Student: The target is the FeS cluster biogenesis domain-containing protein from Paenibacillus.

Target sequence: MQITYTEAAQTEISKVIGEHQAELKLVFDAEGCGCSVSGVPTLWVVNERHPEDLTADSEPRDTLYEKKHEVFFDDLMNIDWNPAKRAFSLTSSGQIFNNMMSLIDKRT

Starting nanobody: EVQLLESGGGEVQPGGSLRLSCAASGFTVLSGWMSWYRQAPGKQREWVSEIFGNGDTGYAESVKGRFTISRDNAKNTLYLQMSSLRAEDTAVYYCAKFDGYSPDGEADHWGQGTLVTVKP

Tutor: All structures and binding outcomes here are computed rather than measured.

Student: Numbering sequentially along each chain, what does the nanobody edit Phe52Leu do?

Tutor: Phe52, in CDR2, rests against the target's Lys15. The edit is disfavored by the calculation, and no reliable pose emerges. Leucine may cover the lysine's long carbon chain less well than a flat ring does.

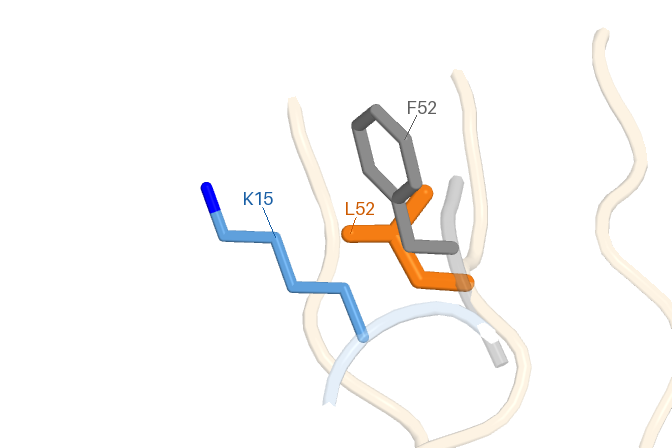
Phe52Leu beside target Lys15, with the old side chain gray, the new one orange and target residues blue. The close-ups each come from a single predicted structure, whose polar contacts are dashed; the text goes by what most predictions agree on, which may be fewer bonds.

Student: What if Ser31Tyr and Gly32Arg accompany Phe52Leu?

Tutor: In CDR1, Ser31 grazes target Val16, Asp105 and Arg107, while Gly32's backbone hydrogen-bonds to that aspartate. This variant is a poorer predicted binder than the start, with no dependable placement. Phe52Leu is unfavorable alone, so neither CDR1 edit can be judged here.

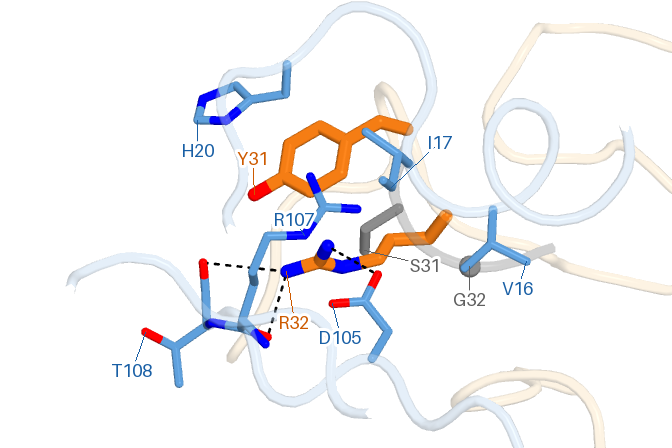
Ser31Tyr and Gly32Arg near target Val16, Asp105 and Arg107.

Student: And Gly53Glu?

Tutor: Gly53 in CDR2 shares a backbone hydrogen bond with target Lys15. The predicted effect is negative, and the pose is uncertain. Such a close backbone approach may leave little room for a side chain.

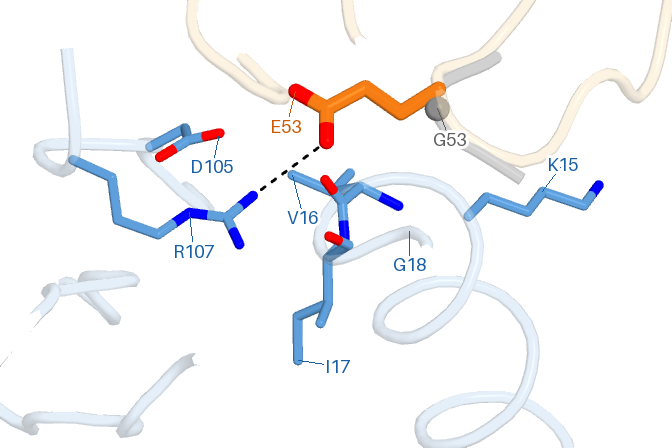
Gly53Glu near target Lys15, Val16 and Asp105.

Student: How about Ser31Lys, Asn54Leu and Ser102Glu?

Tutor: Asn54 lies against target Lys15, their backbones hydrogen-bonded. Binder Ser31 makes only glancing contacts, and Ser102 in CDR3 brushes the target's Arg86 and Ser102. The modelled interface deteriorates. With no trustworthy pose, losing a polar side chain at 54 is just one possible cause.

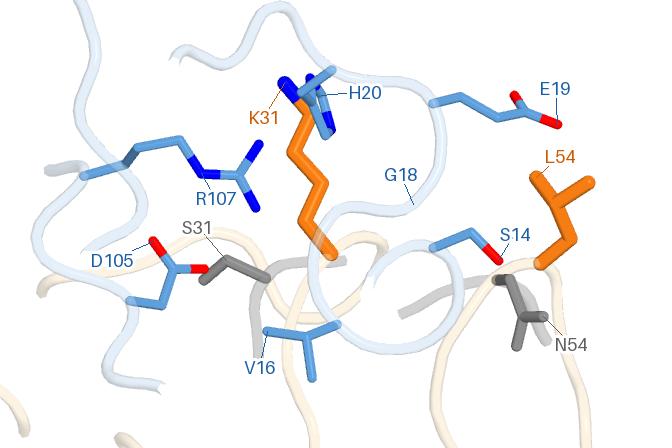
Asn54Leu and Ser31Lys, laid onto the earlier pose, near target Ser14, Val16 and Arg107.

Student: What happens with Phe52Glu, Asp99Lys and Pro103Tyr?

Tutor: Phe52 covers target Lys15. In CDR3, Asp99 pairs its backbone with target Asp105, and Pro103 leans on target Met100. The combination is predicted to destabilize the complex greatly. No clear pose results, and the cost could lie in lost packing, altered charges or a loop loosened without its proline.

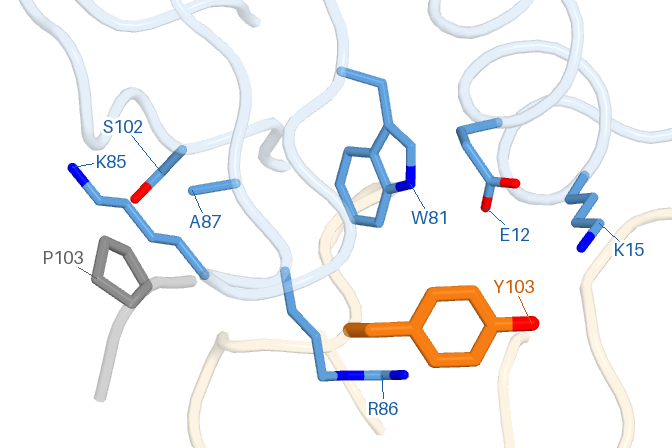
Pro103Tyr, superimposed on the earlier pose, near target Trp81, Arg86 and Ala87.

Student: And Asp56Thr, Gly100Asp and Tyr101Asp?

Tutor: Asp56 skims target Lys15, and Gly100 skims target Leu103. Tyr101 in CDR3 nestles among the target's Glu12, Val16, Trp81, Phe88 and Leu103, hydrogen-bonding to Glu12 and pairing backbones with Leu103. This variant is strongly disfavored by the calculation and cannot be placed reliably. A charge in that largely hydrophobic pocket is a plausible cause, though not isolated here.

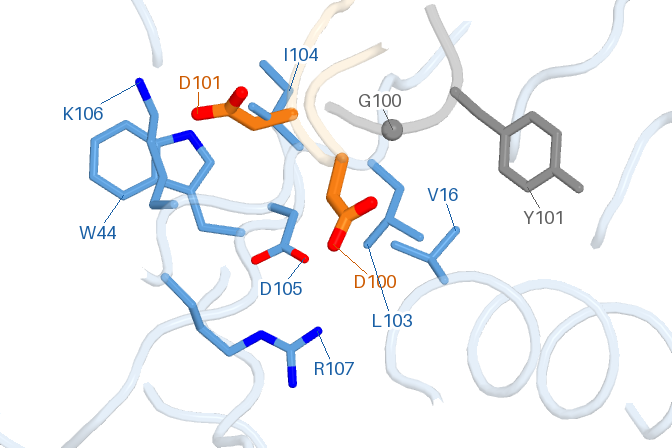
Tyr101Asp and Gly100Asp, laid onto the earlier pose, near target Val16, Leu103 and Asp105.

Student: What does Tyr101Asn do alone?

Tutor: It replaces the ring that fills that pocket, and the result is a far poorer predicted binder, without a settled pose. Asparagine can form hydrogen bonds but probably lacks the reach and nonpolar surface needed.

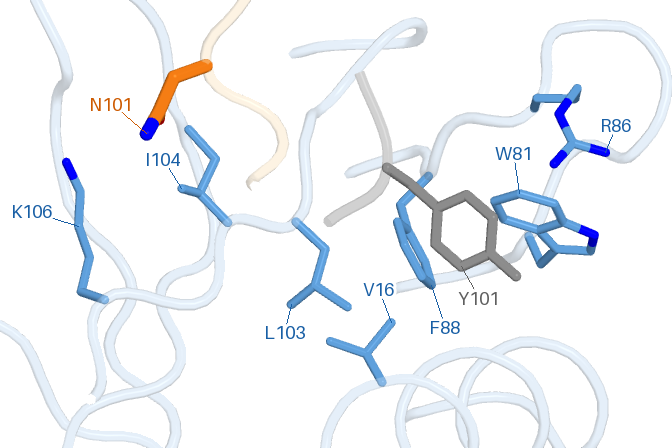
Tyr101Asn, overlaid on the earlier pose, among target Val16, Trp81 and Phe88.

Student: How do Phe52Leu, Gly53Pro and Asp99Ser fare together?

Tutor: Phe52 and Gly53 meet target Lys15, and Asp99 bonds to the backbone of target Asp105. The predicted effect is negative, with the placement unresolved. Proline restricts the backbone and removes its amide hydrogen, but Phe52Leu could be enough to explain the loss.

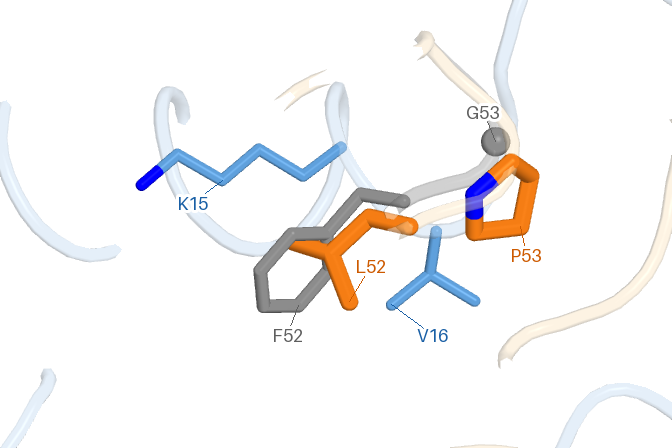
Gly53Pro and Phe52Leu beside target Lys15 and Val16.

Student: What about Tyr101Lys?

Tutor: The tyrosine reaches both target Glu12 and the nonpolar residues nearby. The modelled interface deteriorates sharply, leaving no credible pose. Lysine could in principle pair with the glutamate, but that apparently cannot replace the ring's packing.

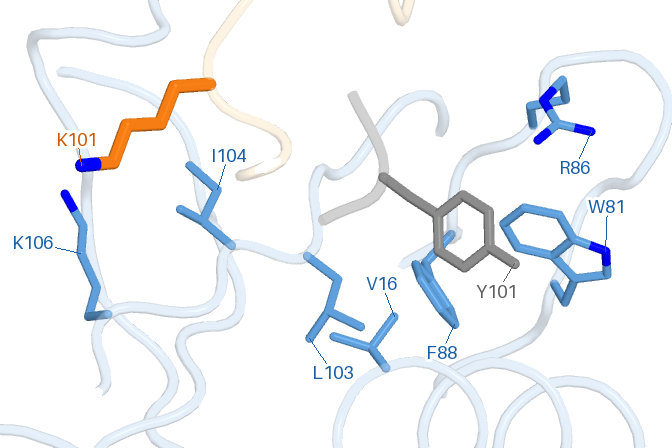
Tyr101Lys, laid onto the earlier pose, among target Trp81, Arg86 and Phe88.

Student: And Gly32Arg, Asp56Ser and Tyr101Thr?

Tutor: Gly32 bonds to target Asp105, Asp56 just reaches target Lys15, and Tyr101 occupies the pocket. This set is predicted to destabilize the complex severely, and its pose is undetermined. The other edits at 101 make the short threonine the likeliest cause.

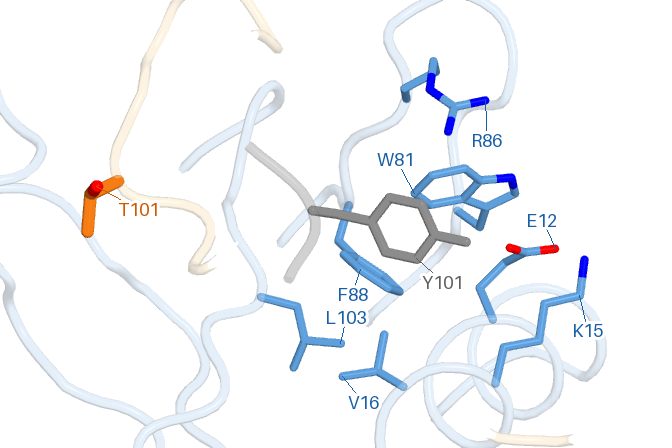
Tyr101Thr, superimposed on the earlier pose, near target Glu12, Trp81 and Phe88.

Student: What comes of Leu30Tyr, Asp99Met and Gly100Leu?

Tutor: Leu30 in CDR1 sits against target His20, Asp99 pairs with target Asp105, and Gly100 grazes target Leu103. The variant is disfavored by the calculation. It has no firm pose, so contacts cannot explain why.

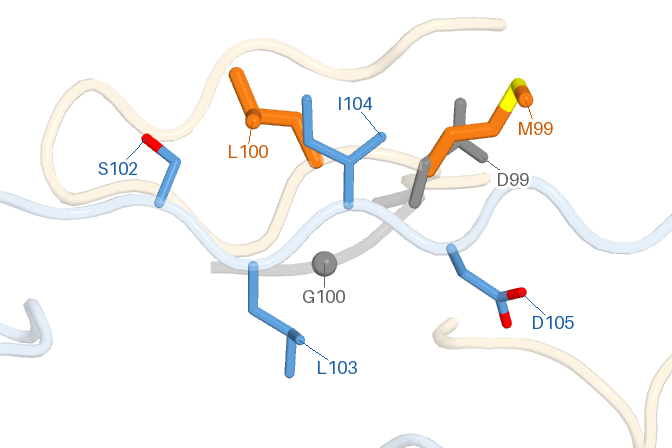
Asp99Met and Gly100Leu along target Ser102, Leu103, Ile104 and Asp105.

Student: How does Phe52Gln compare?

Tutor: It replaces the ring over target Lys15, giving a poorer predicted binder with an uncertain pose. Since polar glutamine and nonpolar leucine both fall short, the aromatic face itself probably matters.

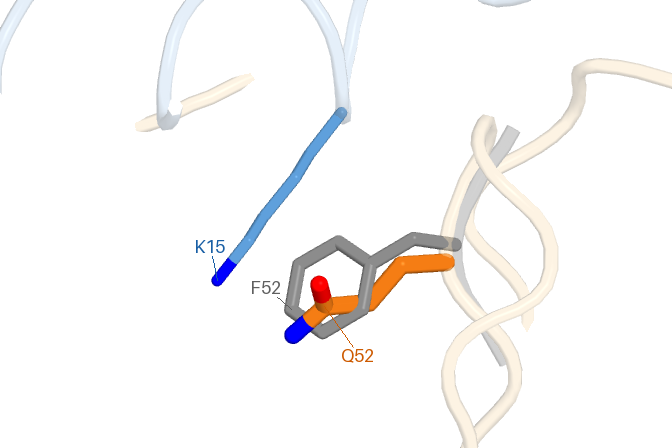
Phe52Gln beside target Lys15.

Student: And Asp99Leu?

Tutor: Asp99 holds target Asp105 backbone to backbone. The predicted effect is about neutral, so the start remains the best design so far. Leucine keeps that bond, which likely explains the tolerance. Elsewhere, binder Trp33 gains packing against target Val16, while Tyr101 loses its packing against target Glu12.

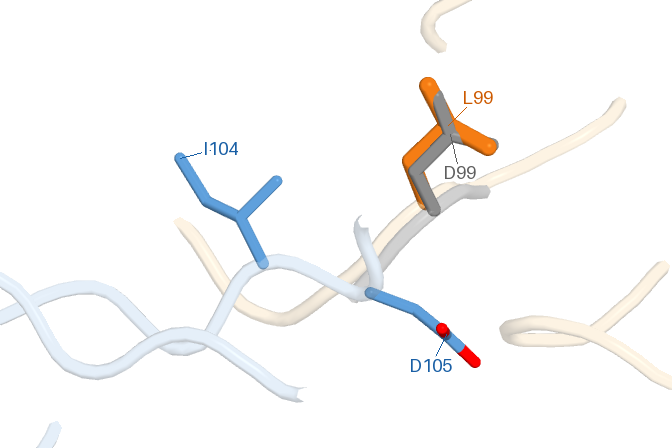
Asp99Leu beside target Ile104 and Asp105.

Student: What about Leu30Val, Phe52Met and Tyr101Thr?

Tutor: The original residues contact the target's His20, Lys15 and hydrophobic pocket, respectively. The modelled interface deteriorates greatly, and no convincing pose remains. Losing the tyrosine probably dominates, although the other edits may contribute.

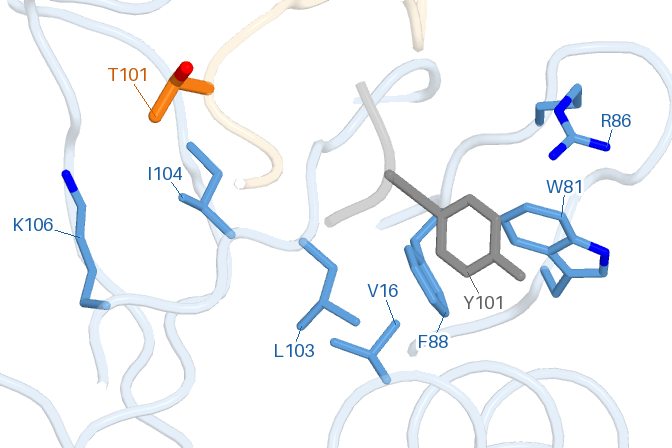
Tyr101Thr, overlaid on the earlier pose, near target Val16, Trp81 and Leu103.

Student: What does Ser102Gly do?

Tutor: The binder's Ser102 only brushes the target's Arg86 and Ser102. The edit is favored by the calculation and joins the best design so far. Glycine lightly touches target Ser102 and Ile104, while packing is lost between Tyr101 and target Glu12 and between Pro103 and target Met100. These contacts don't explain the gain; perhaps glycine lets CDR3 bend with less strain.

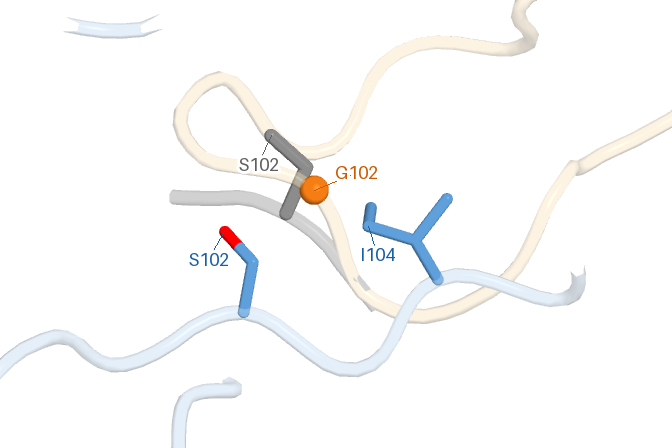
Binder edit Ser102Gly near the target's Ser102 and Ile104.

Student: On that background, what about Gly100Tyr?

Tutor: Gly100 has only faint contact with target Val16 and Leu103. The edit is predicted to stabilize the complex greatly and is carried forward. Tyrosine lies against target Ser102 and Ile104. Binder Ser31 also gains hydrogen bonds to target Arg107, and Gly53 gains a backbone bond with target Val16. Covering the nonpolar isoleucine may help seat the other loops too.

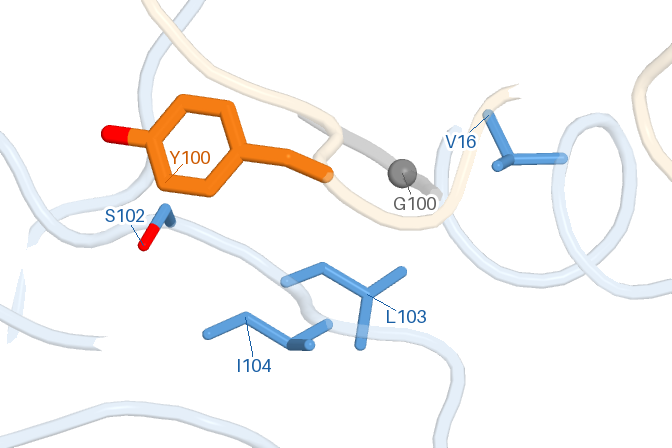
Gly100Tyr near target Val16, Ser102, Leu103 and Ile104.

Student: With both edits in place, what does Tyr101Arg do?

Tutor: Tyr101 still bonds to target Glu12 and fills the pocket by target Trp81 and Phe88. Against the best design so far, the predicted effect is strongly negative, with no reliable pose. Arginine has a flat end, but its charge and shape probably suit this pocket poorly.

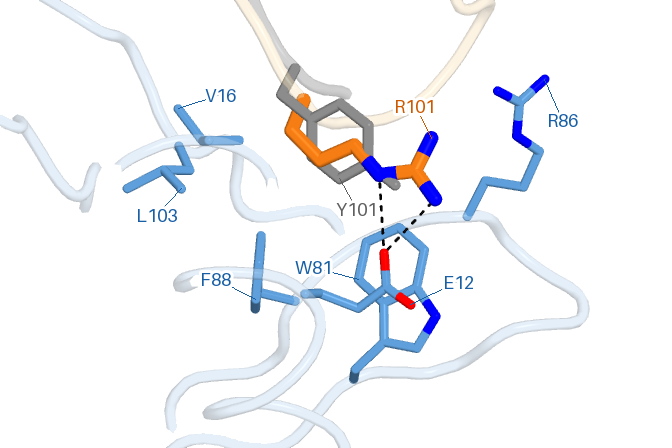
Tyr101Arg among target Glu12, Val16, Trp81 and Phe88.

Student: And Gly32Arg, Asn54Ser and Tyr100Ile?

Tutor: Gly32 now has no steady target contact, Asn54 holds target Lys15, and Tyr100 covers target Ser102 and Ile104. The modelled interface improves, and all three edits are kept.

Arg32 packs and forms a salt bridge with target Asp105. It also hydrogen-bonds to the backbone of target Arg107, although this brings two positive charges close. Ser54 retains the Lys15 contacts and adds a hydrogen bond to its backbone, and Ile100 still rests on target Ile104. Phe52 gains packing against target Val16, while Ser31 keeps only its backbone bond to target Arg107.

The new polar contacts may drive the gain, but no edit is isolated. Gly32Arg also appears in two disfavored variants, so a combination's outcome need not apply to each member.

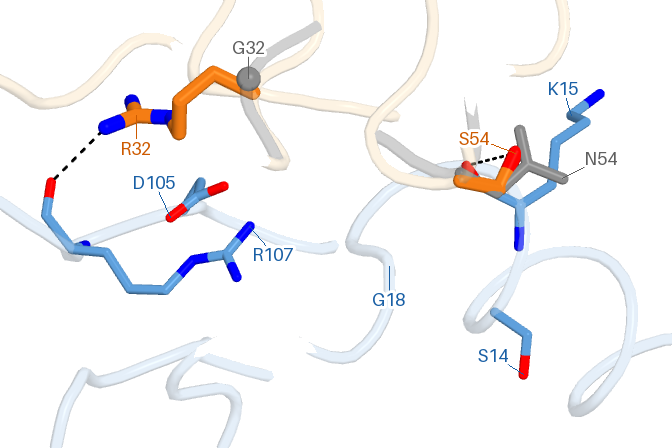
Asn54Ser and Gly32Arg near target Lys15, Asp105 and Arg107.

Student: Which design is best overall?

Tutor: The one carrying Gly32Arg, Asn54Ser, Gly100Ile and Ser102Gly. It is a far better predicted binder than the start, with a confidently modelled interface.

Its sequence: EVQLLESGGGEVQPGGSLRLSCAASGFTVLSRWMSWYRQAPGKQREWVSEIFGSGDTGYAESVKGRFTISRDNAKNTLYLQMSSLRAEDTAVYYCAKFDIYGPDGEADHWGQGTLVTVKP

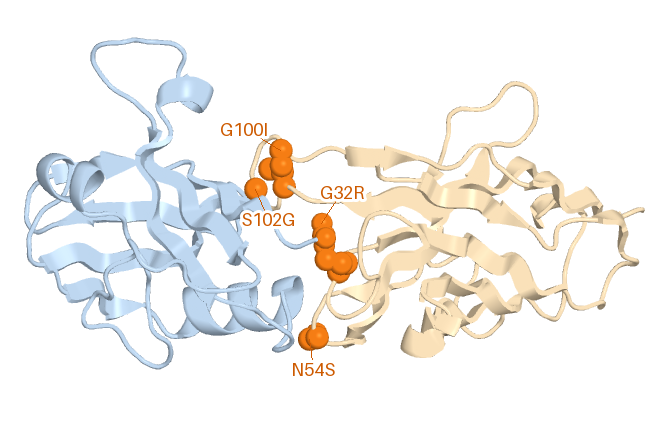
The final complex, with the target pale blue, the binder pale orange and side chains that differ from the start as orange spheres.

Student: What does this target want from a binder?

Tutor: Above all, the predictions favor tyrosine at binder position 101, packed among target Val16, Trp81 and Phe88 and bonded to target Glu12. Beside it, they favor glycine at 102 and a sizeable side chain at 100, such as tyrosine or isoleucine, to cover target Ile104. Position 99 bonds through its backbone and accepts aspartate or leucine.

Against the target's Lys15 and Val16, they favor phenylalanine at 52 and glycine at 53. A small polar serine at 54 and an arginine at 32 facing target Asp105 are supported only as a set with Ile100. Leu30 and Pro103 supply nonpolar packing, though neither is edited alone.

The edits to avoid, by these predictions, are those that remove the ring at 52, crowd position 53 or, most of all, put a charged or small polar residue at 101.